# Mutating an antibody Fv against a Ner DNA-binding protein

The target is a Ner winged helix-turn-helix DNA-binding domain-containing protein, or possibly one domain of it. The site spans helices and adjoining loops, where hydrophobic side chains lie among basic ones.

Target sequence: MTRKEDPRADWHPEIIKAEIHKRGLSFRALSIQAGYSKDSLKSVLRTPCKPYQQIVADALGVAPETIWPSRYQTESYIQKAS

Starting antibody Fv: VH: QVQLVQSGAEVKKPGSSVKVSCKASGGTSSLGDISWVRQAPGQGLEWMGWIRPKEGKTNYAQKFQGRVIITADESSNTAYMELNSLKSEDTAVYYCAKLKYDFPRLGYFYPEELKIIWGQGTMVTVSS VL: DIVLTQTPLSLPVSLGDQASISCRSSQSLLDDDGETYLHWYLQKPGQSPKLLIYKVSNRASGVPDRFSGSGSGTDFTLKISRVEAEDLGVYFCSQWDGDDPATFGAGTKLELK

None of these antibodies was made or assayed, so all structures and outcomes are predictions. Numbering is sequential along each chain. H: and L: mark the binder's heavy and light chains, and unprefixed residues belong to the target.

Initially, CDR-H3 covers Leu25, Ala29, Leu30 and Ile32, while CDR-H2 rests against Tyr36. Aspartates in CDR-L1 and CDR-L3 pair with Arg28 and Lys38, respectively. Each step mutates the working design, meaning the best so far, and is compared with it.

## Step 1: H:Lys100Arg/L:Asp99Gly

Problem: What follows from exchanging one basic residue for another while reducing an aspartate to glycine?

Solution: The pair ranks lower and is dropped. L:Asp99 lies against Ser37 and Lys38 and hydrogen-bonds to the Lys38 backbone, whereas glycine only grazes Lys38. H:Arg100, like the lysine, hardly reaches the target, so the glycine is the likelier cause.

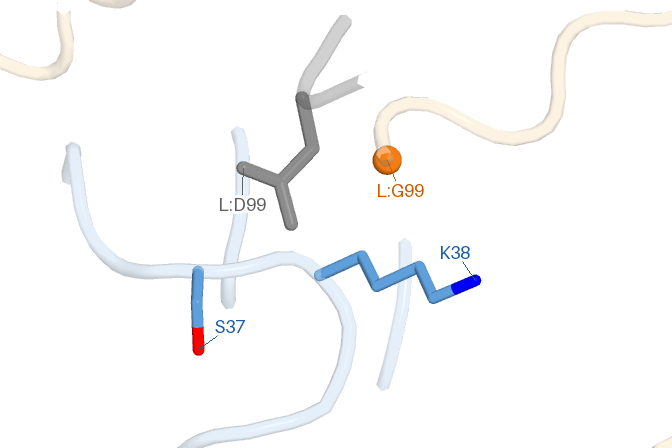
L:Asp99Gly beside Ser37 and Lys38, with the old side chain gray, the new one orange and target residues blue. Each close-up shows one of several predicted models, with close polar atoms joined by dashes; the discussion ignores those that don't recur across predictions.

## Step 2: H:Tyr101Ile/L:Asp33Tyr

Problem: How does the design respond to losing a tyrosine in CDR-H3 and gaining one in CDR-L1?

Solution: It ranks about level, and the working design stays. H:Ile101 keeps the tyrosine's contacts with Ala29 and Ile32, and its backbone bonds to Gln33. L:Tyr33 gives up a salt bridge to Arg28 but lies against that residue and Ser26. Gains and losses may cancel.

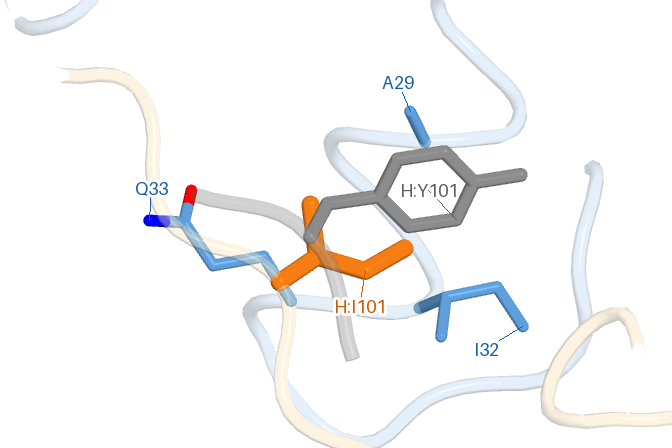
H:Tyr101Ile with Ala29, Ile32 and Gln33.

## Step 3: H:Leu99Trp/H:Phe109Glu/L:Asp99Leu

Problem: What do tryptophan, glutamate and leucine do at these contact positions?

Solution: The variant comes out far behind in the prediction and is discarded. The original residues touch Ile32, Arg23 and the Ser37–Lys38 stretch, respectively. The mutant cannot be placed reliably, so its contacts offer no explanation.

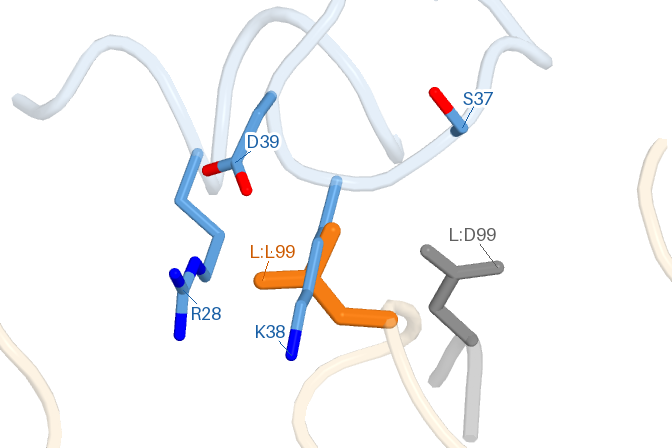
L:Asp99Leu overlaid on the earlier design's pose, near Arg28, Ser37, Lys38 and Asp39.

## Step 4: H:Ser30His/H:Pro111Leu

Problem: How does a histidine in CDR-H1 fare alongside leucine for proline in CDR-H3?

Solution: The pair is predicted to boost binding and is carried forward. Neither new side chain touches the target steadily, and of the old ones only the proline brushes Gly24. However, neighbouring H:Tyr110 gains a backbone-to-backbone hydrogen bond with Arg23 and settles against Leu25, while H:Glu112 leaves Leu25 and L:Asp99 loses its Lys38 bond. Removing the rigid proline may let the loop adjust, though neither mutation is tried alone.

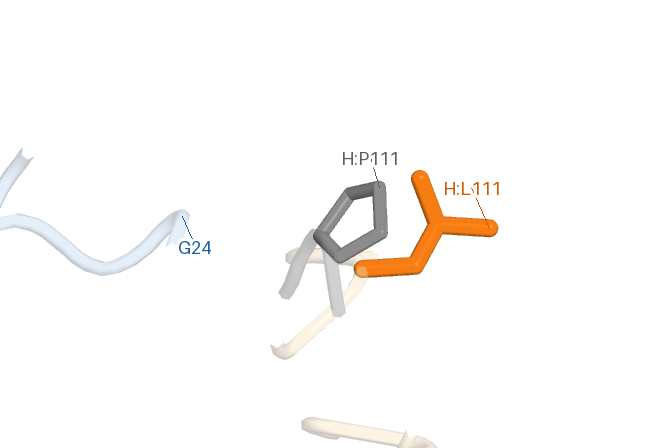
H:Pro111Leu beside Gly24.

## Step 5: H:Leu99Glu/H:Phe103Tyr/H:Phe109Arg

Problem: What happens when three hydrophobic CDR-H3 residues become more polar?

Solution: The result is far inferior by the score and is set aside. Beforehand, H:Phe103 nestles among Leu25, Ala29, Leu30 and Gln33, H:Phe109 meets Arg23, and H:Leu99 skims Ile32. No dependable pose emerges afterwards. Placing an acid near Ile32 and a positive charge near Arg23 may both be costly.

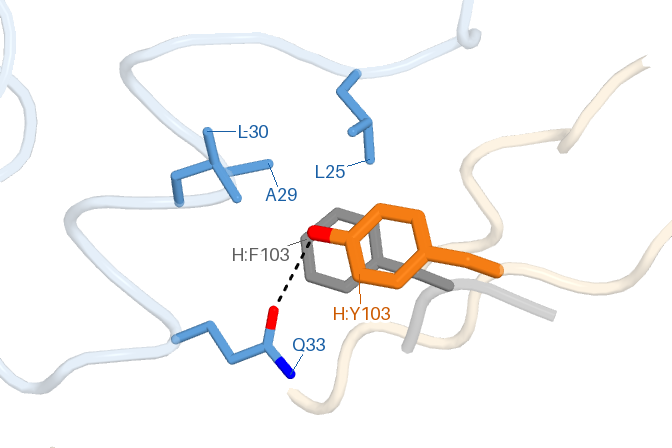
H:Phe103Tyr among Leu25, Ala29, Leu30 and Gln33.

## Step 6: H:Lys54Leu/H:Glu55Met/L:Asp97Tyr

Problem: What is the effect of making three charged residues neutral?

Solution: The variant ranks much lower and is not kept. In the working design, H:Lys54 bonds to the Ala34 backbone and joins H:Glu55 against Tyr36, while L:Asp97 pairs with Lys38. The new pose is uncertain, but leucine's side chain cannot donate a hydrogen bond and tyrosine cannot supply the salt bridge.

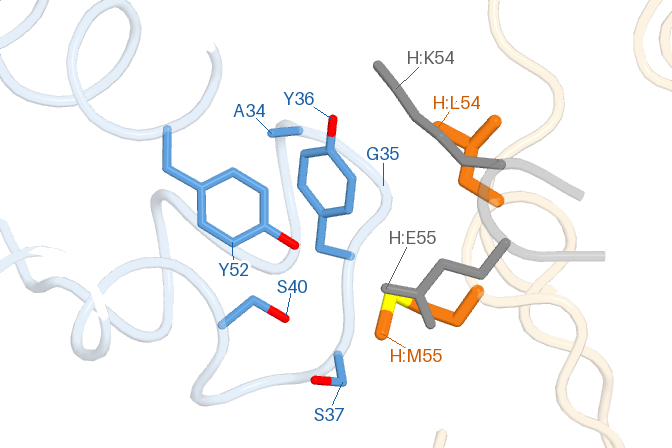
H:Lys54Leu/H:Glu55Met overlaid on the earlier design's pose, near Ala34, Gly35, Tyr36 and Ser37.

## Step 7: H:Tyr108Glu/L:Asp100Ser

Problem: What if CDR-H3 gains an acid while CDR-L3 loses one?

Solution: This is predicted to diminish binding sharply, so the working design stands. H:Tyr108 lies against Arg23 and hydrogen-bonds to it, and L:Asp100 forms a salt bridge with Lys38. Glutamate could in principle pair with Arg23, but it lacks the ring's broad surface, and there is no trustworthy pose to show what it does.

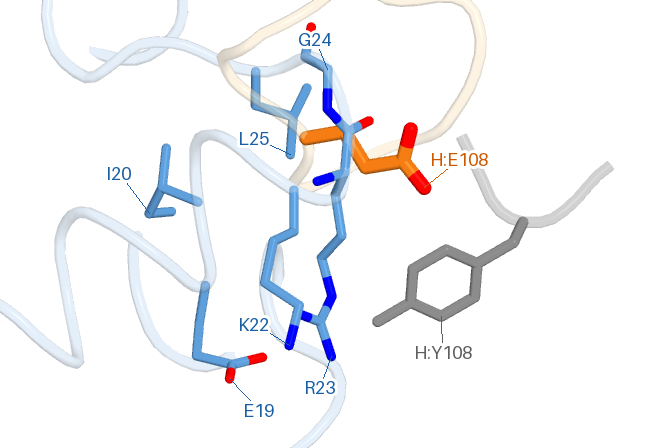
H:Tyr108Glu overlaid on the earlier design's pose, near Glu19, Lys22 and Arg23.

## Step 8: H:Arg52Lys/L:Asp100Ala

Problem: How do lysine for arginine and alanine for aspartate compare with the originals?

Solution: They come out behind in the prediction and are dropped. H:Arg52 rests on Tyr36 and Ser37, while lysine scarcely reaches Tyr36, perhaps because it lacks the flat guanidinium group. The alanine also removes a salt bridge to Lys38.

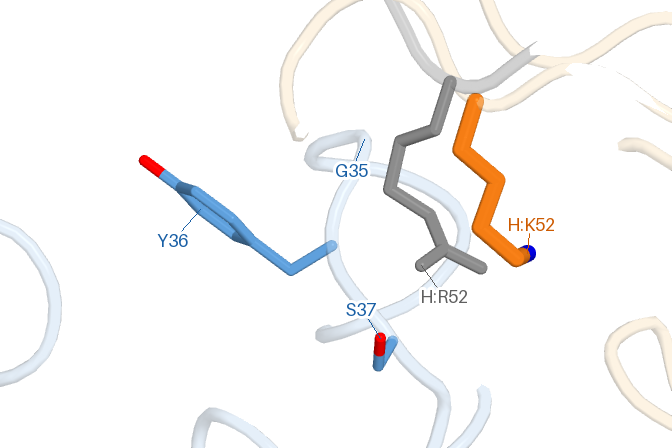
H:Arg52Lys with Gly35, Tyr36 and Ser37.

## Step 9: L:Asp31Glu/L:Asp99Ser

Problem: What comes of lengthening one light-chain acid and turning another into serine?

Solution: The pair is inferior by the score and is not adopted. L:Glu31 keeps the Arg28 salt bridge and adds one to Lys38. L:Ser99 bonds to the Lys38 backbone but loses the aspartate's contact with Ser37. These mostly favorable-looking changes do not explain the result.

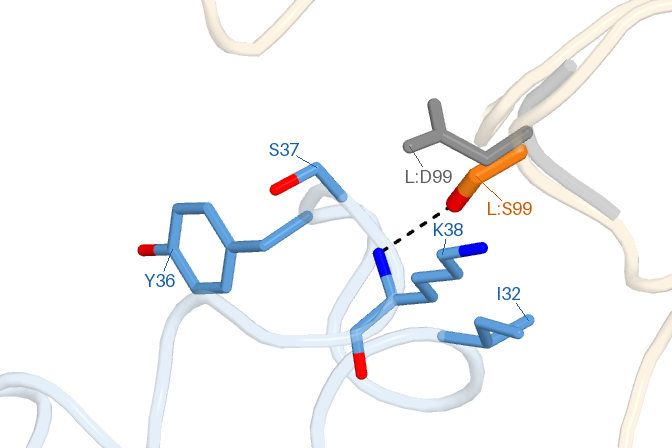
L:Asp99Ser with Ile32, Tyr36, Ser37 and Lys38.

## Step 10: H:Tyr101Val/H:Phe103Ile

Problem: How do branched aliphatic side chains perform in place of two aromatic rings?

Solution: They rank far lower and are discarded. H:Val101 still touches Ala29 and Ile32, adding Gln33, and H:Ile103 meets the same residues as phenylalanine. The smaller side chains may fill this surface less snugly. Since H:Ile101 is tolerated in step 2, suspicion leans toward the loss of H:Phe103.

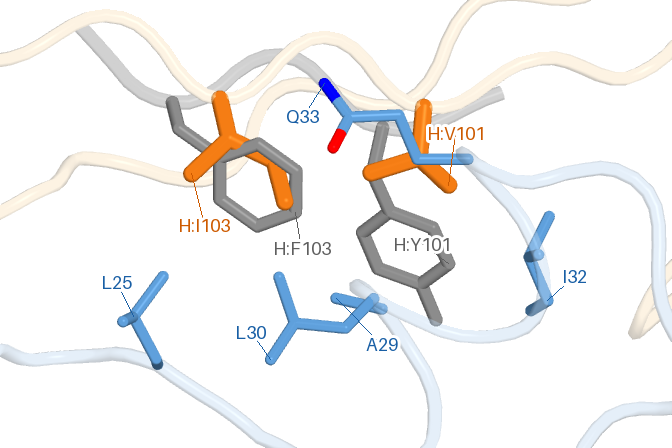
H:Tyr101Val/H:Phe103Ile with Leu25, Ala29, Leu30, Ile32 and Gln33.

## Step 11: H:Asp33Asn/H:Phe109Leu/H:Leu111Lys

Problem: Where do an amide, a smaller hydrophobic residue and a lysine leave the design?

Solution: It comes out ahead in the prediction and becomes the working design. H:Leu109 lies against Arg23 as phenylalanine does. H:Asn33 brushes Tyr36 as well as Gly35, and H:Lys111, like the leucine before it, has no steady contact. L:Asp99 regains its bond to the Lys38 backbone, which may help, but no single mutation can be credited.

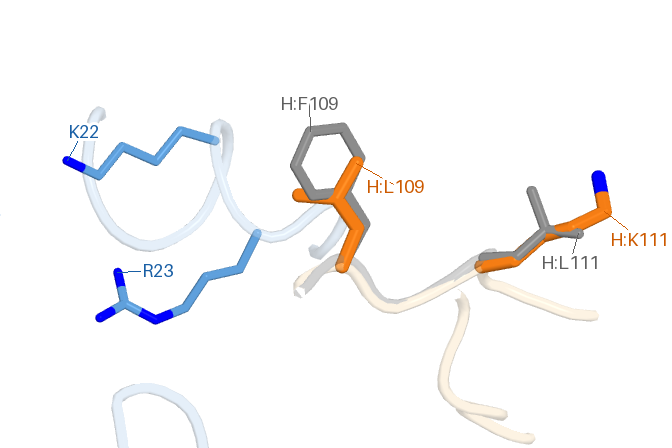
H:Phe109Leu/H:Leu111Lys with Lys22 and Arg23.

## Step 12: H:Arg52Leu/H:Glu55Gln/H:Phe103Tyr

Problem: What results from removing two CDR-H2 charges and adding a hydroxyl to a CDR-H3 ring?

Solution: The combination is predicted to diminish binding and is left out. H:Leu52 still meets Tyr36 and Ser37, and H:Gln55 adds hydrogen bonds to Ser37, Ser40 and Tyr52. H:Tyr103 bonds to the Leu30 backbone but loses Gln33. The new bonds may not repay the cost of stripping water from polar groups.

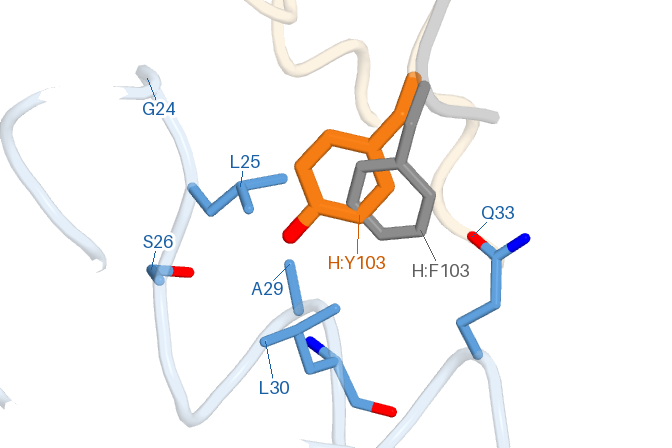
H:Phe103Tyr with Leu25, Ala29, Leu30 and Gln33.

## Step 13: H:His30Asn/H:Asp102Asn/H:Leu109Gly

Problem: How does the heavy chain fare with two new asparagines and a glycine?

Solution: The prediction is essentially unchanged, and the working design is retained. Positions H:30 and H:102 have no steady contact before or after. Glycine gives up most of the leucine's contact with Arg23, suggesting that this contact contributes little.

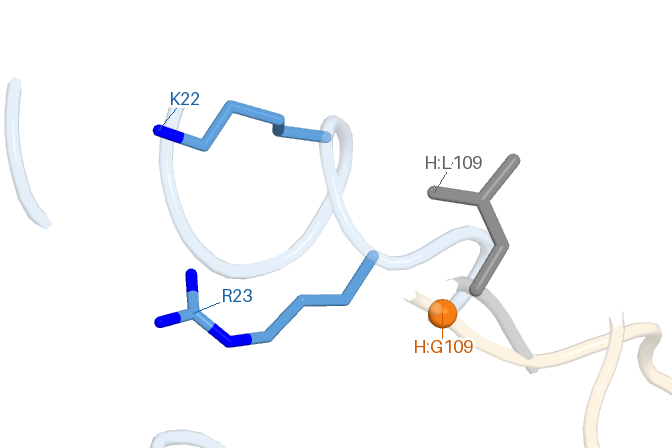
H:Leu109Gly beside Lys22 and Arg23.

## Step 14: H:Asn33Ala/H:Arg52Ser/L:Asp99Gly

Problem: What happens when three side chains facing the Gly35–Lys38 loop shrink?

Solution: The variant ranks lower and is dropped. H:Ser52 and L:Gly99 only skim a loop that arginine and aspartate press against, and H:Ala33 remains marginal. L:Asp32 also loses its salt bridge to Arg28. The pattern echoes steps 1 and 8.

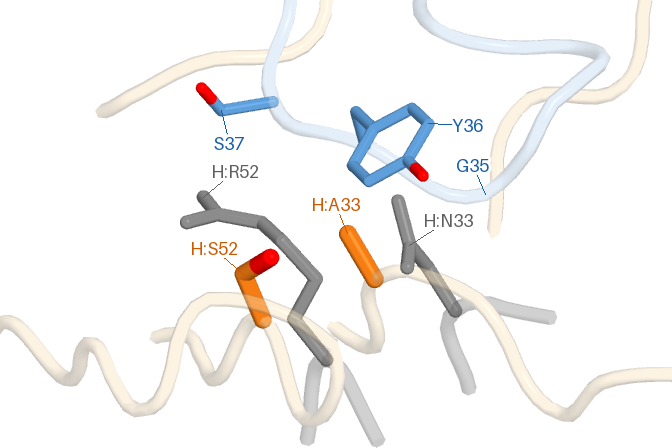
H:Asn33Ala/H:Arg52Ser with Gly35, Tyr36 and Ser37.

## Step 15: H:Lys100His/L:Asp100Ile

Problem: What do histidine for lysine and isoleucine for aspartate do together?

Solution: They roughly tie with the working design by the score and are not taken up. Histidine turns a glancing contact with Gln33 into a hydrogen bond, while isoleucine forfeits a salt bridge to Lys38. Either the new bond compensates or this bridge is dispensable.

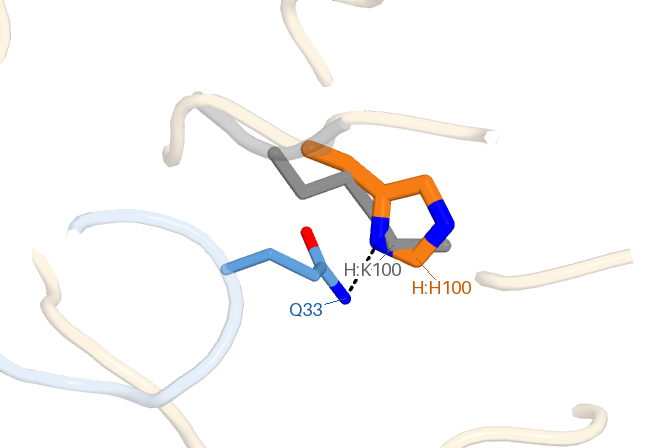
H:Lys100His beside Gln33.

## Step 16: H:Asn33Leu/H:Tyr101Pro/L:Tyr37Arg

Problem: How does the design take to leucine and proline in the heavy chain and arginine in the light?

Solution: It is far inferior by the score, and the working design stays. H:Pro101 preserves the tyrosine's contacts, while H:Leu33 loses a faint touch on Gly35 and Tyr36. Where L:Tyr37 merely grazes Arg28, arginine bonds to Ser26 but brings a positive charge close to Arg28, and L:Asp33 loses its salt bridge there. Repulsion is plausible, though proline could also strain CDR-H3.

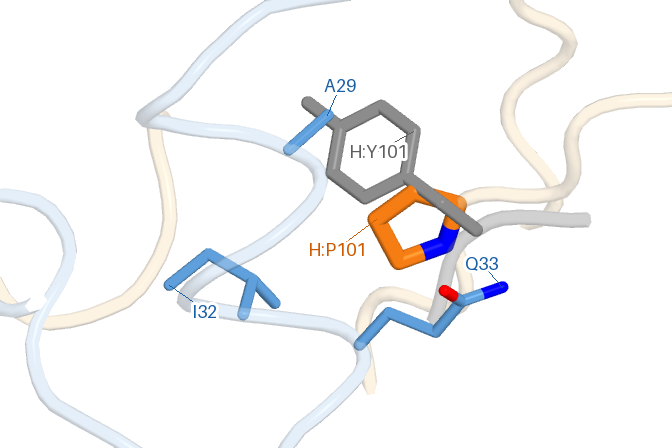
H:Tyr101Pro with Ala29, Ile32 and Gln33.

## The resulting design: H:Ser30His/H:Asp33Asn/H:Phe109Leu/H:Pro111Lys

The best design combines steps 4 and 11. It ranks far higher than the start, and its interface is predicted with moderate confidence.

Final sequence: VH: QVQLVQSGAEVKKPGSSVKVSCKASGGTSHLGNISWVRQAPGQGLEWMGWIRPKEGKTNYAQKFQGRVIITADESSNTAYMELNSLKSEDTAVYYCAKLKYDFPRLGYLYKEELKIIWGQGTMVTVSS VL: DIVLTQTPLSLPVSLGDQASISCRSSQSLLDDDGETYLHWYLQKPGQSPKLLIYKVSNRASGVPDRFSGSGSGTDFTLKISRVEAEDLGVYFCSQWDGDDPATFGAGTKLELK

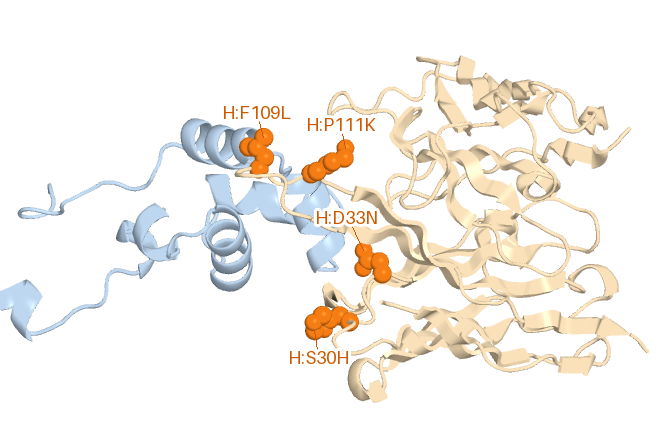
The final complex, with the target pale blue, the binder pale orange and side chains that differ from the start as orange spheres.

## What this target wants from a binder

Every step changes several residues, so these preferences are inferences. The predictions favor hydrophobic cover over Leu25, Ala29, Leu30 and Ile32, with phenylalanine at H:103 and tyrosine, or perhaps isoleucine, at H:101. Alongside, H:Tyr110 bonds through its backbone to Arg23, and H:Glu112 bonds to Ser26.

They also favor acids facing the basic residues: L:Asp31, L:Asp32 and L:Asp33 at Arg28, and L:Asp97, L:Asp99 and L:Asp100 at Lys38. Of these, L:Asp33 and L:Asp100 appear replaceable in some combinations. Around Tyr36, the preferred set is the long, charged H:Arg52, H:Lys54 and H:Glu55.

The predicted gains come from mutations at the edge of the interface that leave these residues in place. Every variant replacing H:Arg52, H:Phe103 or L:Asp99 ranks lower, even when it adds hydrogen bonds. The predictions also argue against a positive charge beside Arg28, charged replacements at H:108 or H:109, and shrinking the aromatics at H:101 and H:103 together.